A loop leucine, followed directly by an arginine and a glutamate, marks this site on the RNA 2',3'-cyclic phosphodiesterase from Eubacteriales. Beside it runs a helix rich in asparagine. Our binder is a nanobody, numbered sequentially along its chain. Every structure and binding effect described here is computed rather than measured.

Target: MRLFISINFNEEICNKIYDAICEIKKISNKGNFSRKENLHVTLAFLGEINPEDVDKIKACMDRVKGENFDMHIQGLGRFKRTGFDIYWIGIEQSHAMNKLHALLNNELNDNGFPVELREFKPHLTLGRQVICHYQEAKKIIEDLGLIIQPVNKFSLMLSERKNGKLTYTELYTKNI

Starting binder: EVQLVESGGGLVQAGGSLRLSCVASGILFSSHAMAWYRQPPGNERDWVATILKSRTAYADSVKGRFTVSRDNAKNTLYLQMNSLEPEDTATYYCWDGTRFIWGQGTLVTVSS

This is the structural model for those sequences.
């Protein structure tokens, strides 16, 4: 099973971000843009996990004691790749978010799951393989302004393709 | 109360080397994610390197020049800094990612 752990958005915020994605699509030559229902911020990517280990991951999540916080969302960025830019909105780092990420990684590592050691750079992916006028896309995201998502839970997500469509299914949710 | 104390900072010429130490009071670090950060004068604190058990990761700006290591018997985290450049001038901080505590920092100045 292909698994990751994420913070998801409420419907109002998903609608605002998706409207901006649609505006960027209109000015793009190419791109695989995120669907509204797939918008998220990744805390941990687990990769291929044996289904027998899912309960261990849930137990790791249950042991995480974080604090409720507000996630501040603004600013277009991109990861430049050879012909395959990834567009994203930045997430302002905070003590509470860094603590949540670190506690989760410690639990996963202590239980034999792989963890990323590189600096945590939280972001919301808008699209992959994007060919677009970056400064025009940047203006669209700037016009959104600061978006604030209250965070009081995080979720274990299944990533799969159903009928060629990338689908994320929430398997488990931990309230903070 | 756990404390982290950095040492080994100082003035060094470009191309030189320094070894920083971070000593923790009364705790073994074998299972902790430990990191080095640095804060250049007038700038934000930047991540430098992380160690967790035997795994390490580095910021692109220091790869191949800096090495993070630890001695669990001494409760000490190290940062070996080679081929220092003026851009490496900063206050260097030790961070315990399990306890969420910072050291007080040690100043490194690299002169041209």

Initially, the binder's Leu52, Arg55 and Ala57 gather around that leucine, target Leu117. Framework Trp47 lies against target Arg118 and Glu119, and binder Asp60 forms a salt bridge with Arg118. From CDR3, Thr98 hydrogen-bonds to target Asn106, while Phe100 rests on the helix at Lys99, Ala102 and Leu103. Each round mutates the template, meaning the best design so far.

With R55N, the binder may well hold the target less tightly. In CDR2, Arg55 hydrogen-bonds to the backbone of target Val115 and leans on Leu117. The shorter asparagine probably cannot do either from here, and the variant cannot be docked with confidence. The template keeps its arginine.

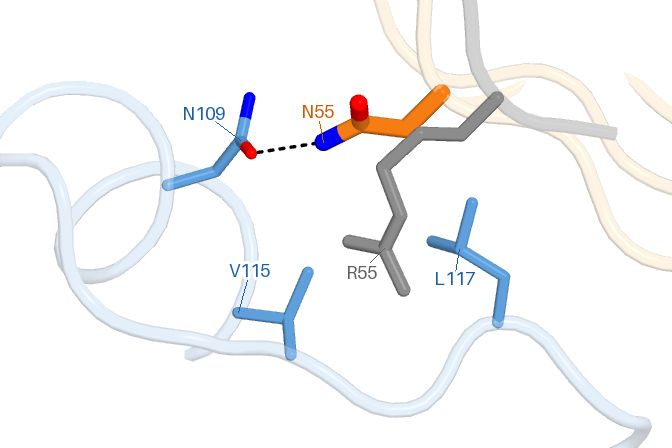
R55N near target Asn109, Val115 and Leu117, with the old side chain gray, the new one orange and target residues blue. Each close-up shows one of several predicted models, with close polar atoms joined by dashes; a bond that most other predictions lack is treated as absent in the text.

L52S, also in CDR2, is likely a far poorer binder than the template. Leu52 sits against target Asn109 and Leu117, whereas the serine variant finds no reliable placement. A small hydroxyl presumably leaves too much of that surface uncovered, so leucine stays.

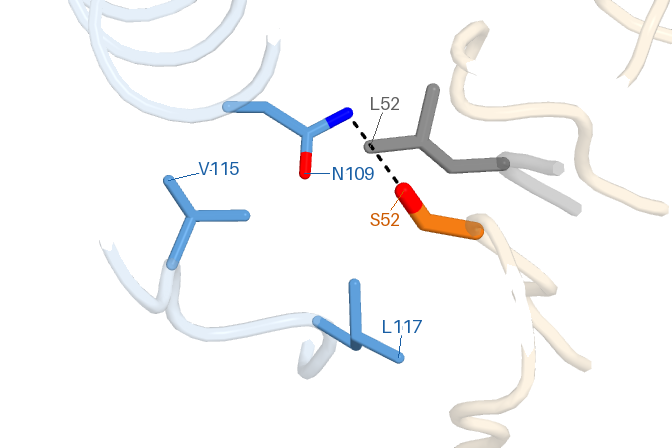
L52S with target Asn109, Val115 and Leu117.

Take Y58Q, which is predicted to leave binding much as it is. Tyr58 of CDR2 only grazes target Arg118. Gln58 hydrogen-bonds to it, but through the binder's backbone, which needs no particular side chain, and neighboring Ala57 loses its contact with Arg118. The mutation is not kept.

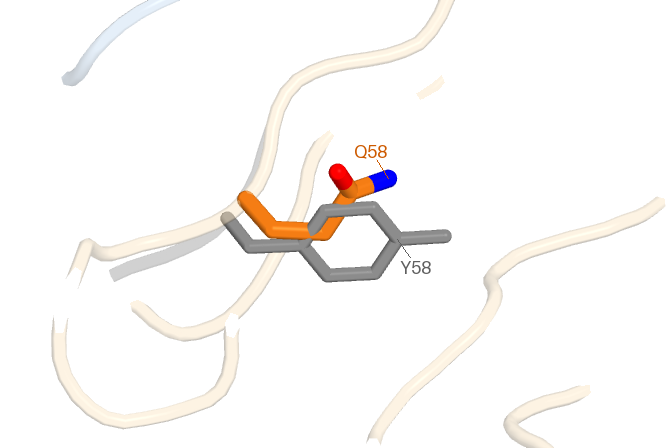
Y58Q, with no target residue close enough to draw.

With G97Q, the binder may well bind more tightly. Gly97 in CDR3 brushes target Ala102 and Asn106, and glutamine extends that light touch to Asn105. An amide should suit this polar helix, though such faint contacts hardly explain the gain. G97Q joins the template.

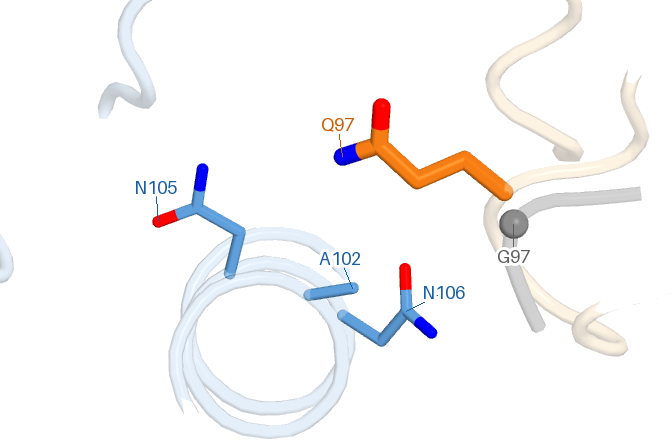
G97Q with target Ala102, Asn105 and Asn106.

A33L likely makes a far better binder. Ala33 in CDR1 has no steady contact with the target, while leucine just reaches target Leu117, and binder Gln97 gains a hydrogen bond to target Asn106. The extra nonpolar bulk may fill a gap and help seat CDR3. We carry it forward.

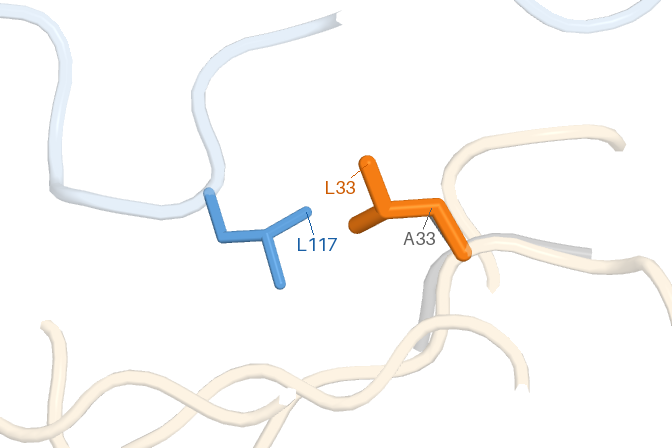
A33L with target Leu117.

Consider S31M, which is expected to weaken binding. Serine and methionine at this CDR1 position both skim target Asn109, so the contacts offer no clear reason. The template retains Ser31.

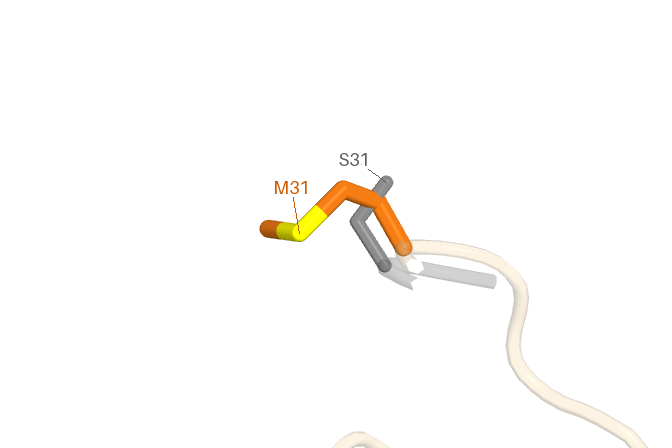
S31M, with no target residue near enough to be shown.

With R55N, now on a template carrying A33L+G97Q, the binder may well grip more firmly. Arginine's contacts with target Val115 and Leu117 give way to a hydrogen bond from Asn55 to target Asn109, and the pose shifts. Binder Leu33 settles on target Ala102, and framework Tyr37 rests against target Glu119 and hydrogen-bonds to it. Meanwhile, binder Gln97 loses its hydrogen bonds to Asn106, and Phe100 leaves Ala102.

This same mutation lowers predicted binding in the starting design. My reading is that Leu33 and Gln97 support an alternative pose in which the long arginine is dispensable, though we cannot separate their roles. The shifted design becomes the template.

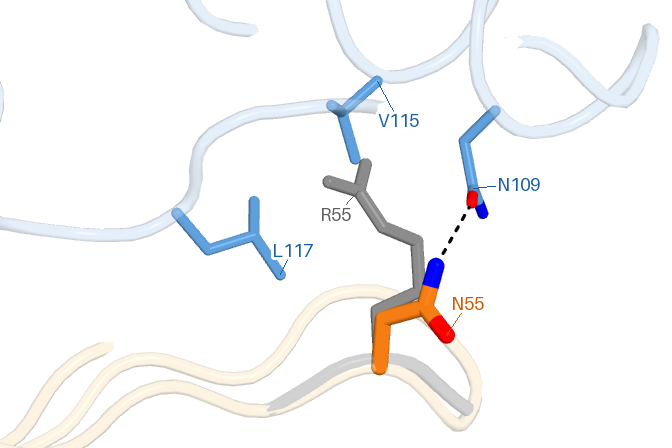
R55N with target Asn109, Val115 and Leu117, the old binder laid onto the new pose.

T50S is likely on par with the template. Either residue at this CDR2 position hydrogen-bonds to the backbone of target Leu117 and lies against that leucine, suggesting that the hydroxyl matters more than the methyl. Nearby, binder Lys53 gains a hydrogen bond to target Asn106, while Leu52 loses touch with Asn109. Threonine stays.

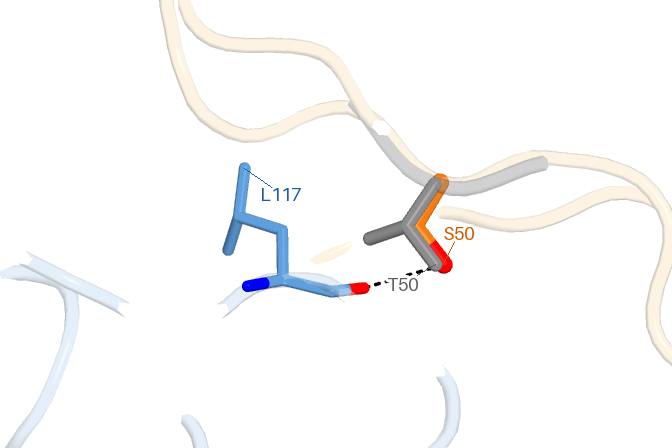
T50S with target Leu117.

Now S31T, which makes no real difference to predicted binding. Both side chains only brush target Asn106, as one might expect at the rim of an interface. Binder Phe100 picks up target Gln93, while Leu52 lets go of Asn109 and Ala57 of Arg118. The template is unchanged.

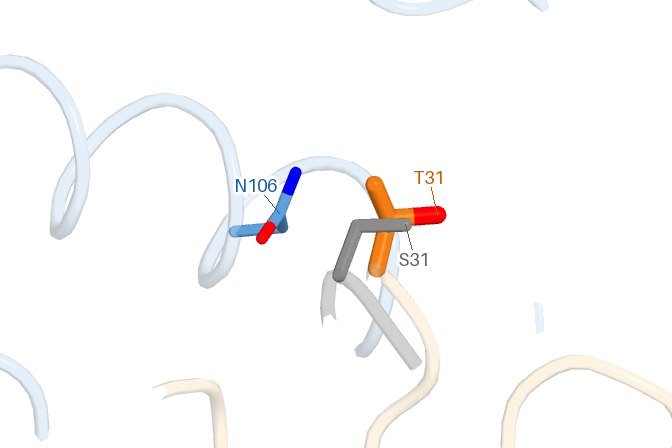
S31T with target Asn106.

With L33E, the binder may well bind far more weakly. Leu33 covers target Ala102, and with glutamate there the model cannot settle on a pose. A carboxylate against an alanine methyl would give up water for little in return, which fits the earlier benefit of nonpolar bulk here. Leucine remains.

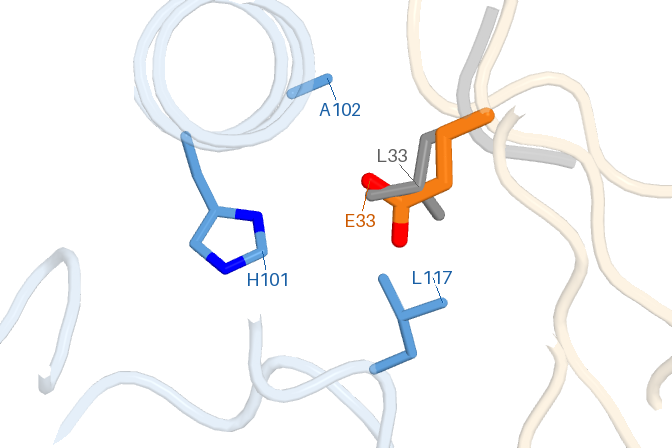
L33E with target His101, Ala102 and Leu117, the variant laid onto the earlier design's pose.

Q97V is likely a much weaker binder than the template. In the shifted pose, Gln97 lies along target Asn98 and Ala102 and hydrogen-bonds to His101 and the Asn98 backbone. Valine is short and has no polar tip, and it merely grazes Asn98 and Ala102. A new contact between binder Trp95 and target Asn98 apparently cannot compensate, so we keep glutamine.

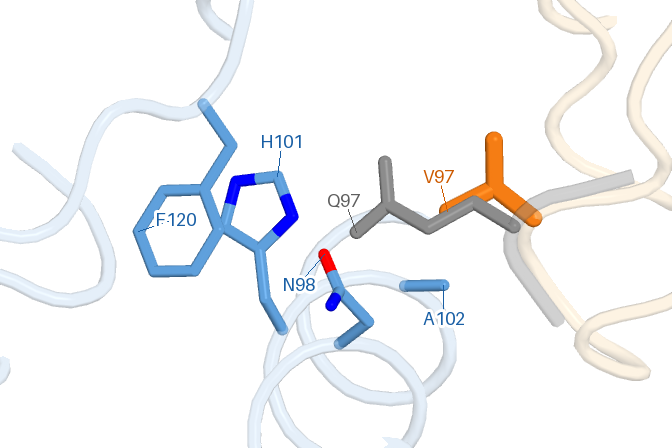
Q97V with target Asn98, His101, Ala102 and Phe120.

Turn to L52M, which is predicted to hurt binding. Leu52 now nestles among target Asn105, Asn106, Asn109 and Leu117, and methionine meets the same residues. The more flexible chain may fit less snugly, and binder Lys63 also comes close to the like-charged target Arg118. Either could contribute, and the mutation is dropped.

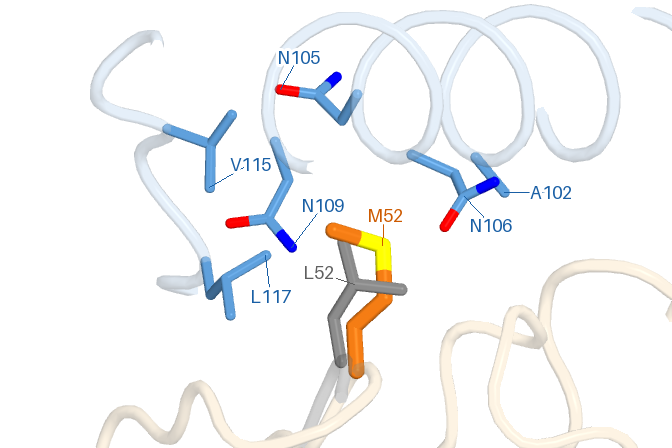
L52M with target Ala102, Asn105, Asn106, Asn109, Val115 and Leu117.

With K53Y, the binder may well lose a great deal of affinity. Lys53 in CDR2 forms a salt bridge with target Asp110. Tyrosine rests on that aspartate and hydrogen-bonds to both it and target Asn106, but binder Tyr37 loses its hydrogen bond to target Glu119. Neutral contacts seem a poor substitute for the charge pair, and lysine stays.

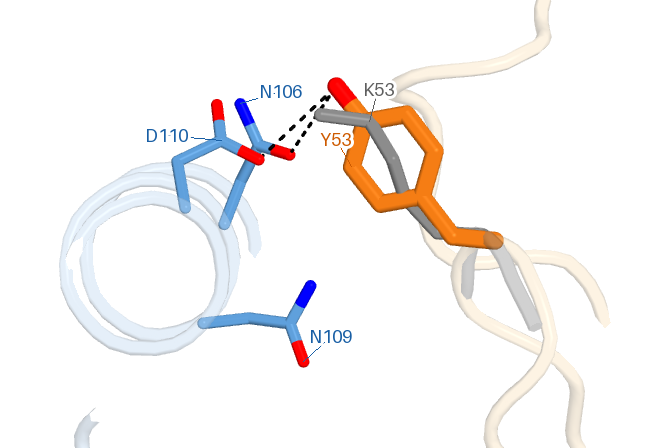
K53Y with target Asn106, Asn109 and Asp110.

L52Y likely gives a far poorer binder. The ring keeps leucine's contacts with target Asn109 and Leu117 but loses Asn105 and Asn106, and the pose moves. Binder Phe100 gains target Lys99, while Leu33 comes off Ala102 and Tyr37 parts from Glu119 altogether. Tyrosine is probably too bulky for this niche, so the template keeps Leu52.

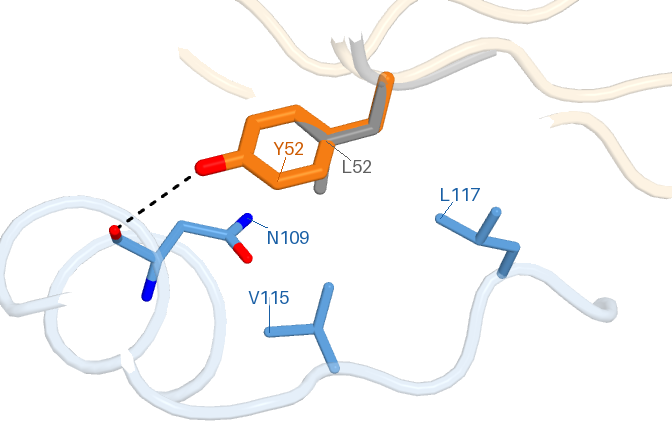
L52Y with target Asn109, Val115 and Leu117, the old binder laid onto the new pose.

Look at F100K, which is expected to hurt binding badly. In the template, Phe100 of CDR3 lies across target Ser94, His95 and Asn98. Lysine replaces that flat surface with a flexible, charged chain, and no dependable pose emerges. We discard it.

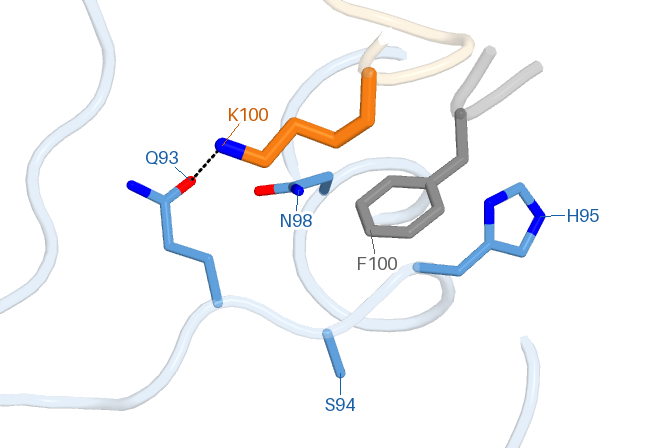
F100K with target Gln93, Ser94, His95 and Asn98.

With F100Y, the binder may well bind just as before. Tyrosine covers the same target residues, Ser94, His95 and Asn98, and binder Trp95 also comes against Asn98. The ring appears to do the work, with the hydroxyl simply tolerated. Phenylalanine stays in the template.

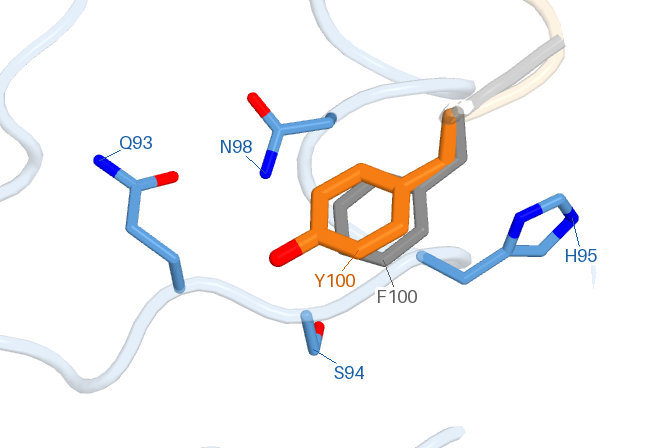
F100Y with target Gln93, Ser94, His95 and Asn98.

F100L is likely far weaker than the template. Leucine keeps the contacts with target His95 and Asn98 but no longer reaches Ser94. Being hydrophobic seems insufficient here, and the mutation is set aside.

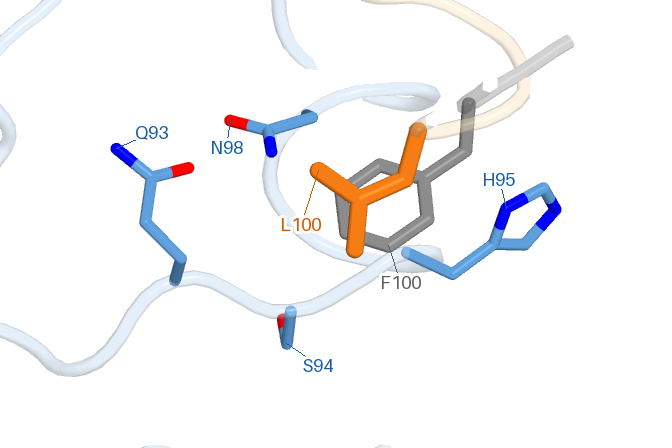
F100L with target Gln93, Ser94, His95 and Asn98.

Then there is F100M, which is predicted to cost a lot of affinity. Methionine touches target Ser94, His95 and Asn98, as phenylalanine does, and adds Gln93. Reach alone therefore cannot explain the preference, and I infer that this patch favors a rigid, flat aromatic face. Phe100 remains.

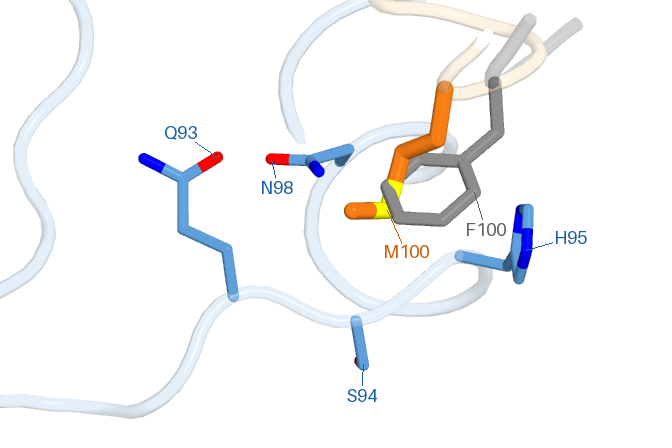
F100M with target Gln93, Ser94, His95 and Asn98.

The best design overall is A33L+R55N+G97Q, which is predicted to bind far better than the starting nanobody and has a confidently modelled interface.

Final binder: EVQLVESGGGLVQAGGSLRLSCVASGILFSSHLMAWYRQPPGNERDWVATILKSNTAYADSVKGRFTVSRDNAKNTLYLQMNSLEPEDTATYYCWDQTRFIWGQGTLVTVSS

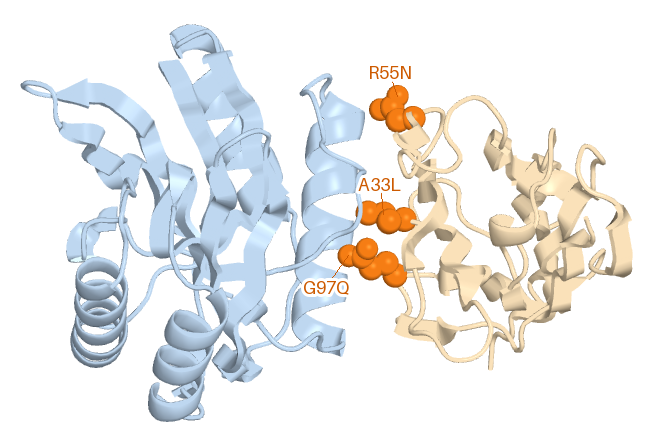
The final complex, with the target pale blue, the binder pale orange and the side chains that differ from the start as orange spheres.

Along the target's helix, the predictions favor an aromatic ring at binder position 100 over Ser94, His95 and Asn98, and a glutamine at 97 bonding to Asn98 and His101. They favor leucine at 33 against Ala102, leucine at 52 between the asparagines and Leu117, and lysine at 53 opposite Asp110. Asparagine at 55, bonded to target Asn109, is preferred only in the design that already has Leu33 and Gln97.

On the target's loop, threonine or serine at binder position 50 serves the Leu117 backbone. Binder Tyr37, Trp47, Ala57, Asp60 and the Tyr58 backbone also engage the stretch from Leu117 to Glu119, although the side chains at 37, 47, 57 and 60 remain untested.

The predictions argue against a negative charge at binder position 33, a nonaromatic residue at 100, a short nonpolar one at 97, and trading away the positive charge at 53. They also disfavor methionine at 31 and anything much smaller, bulkier or more flexible than leucine at 52.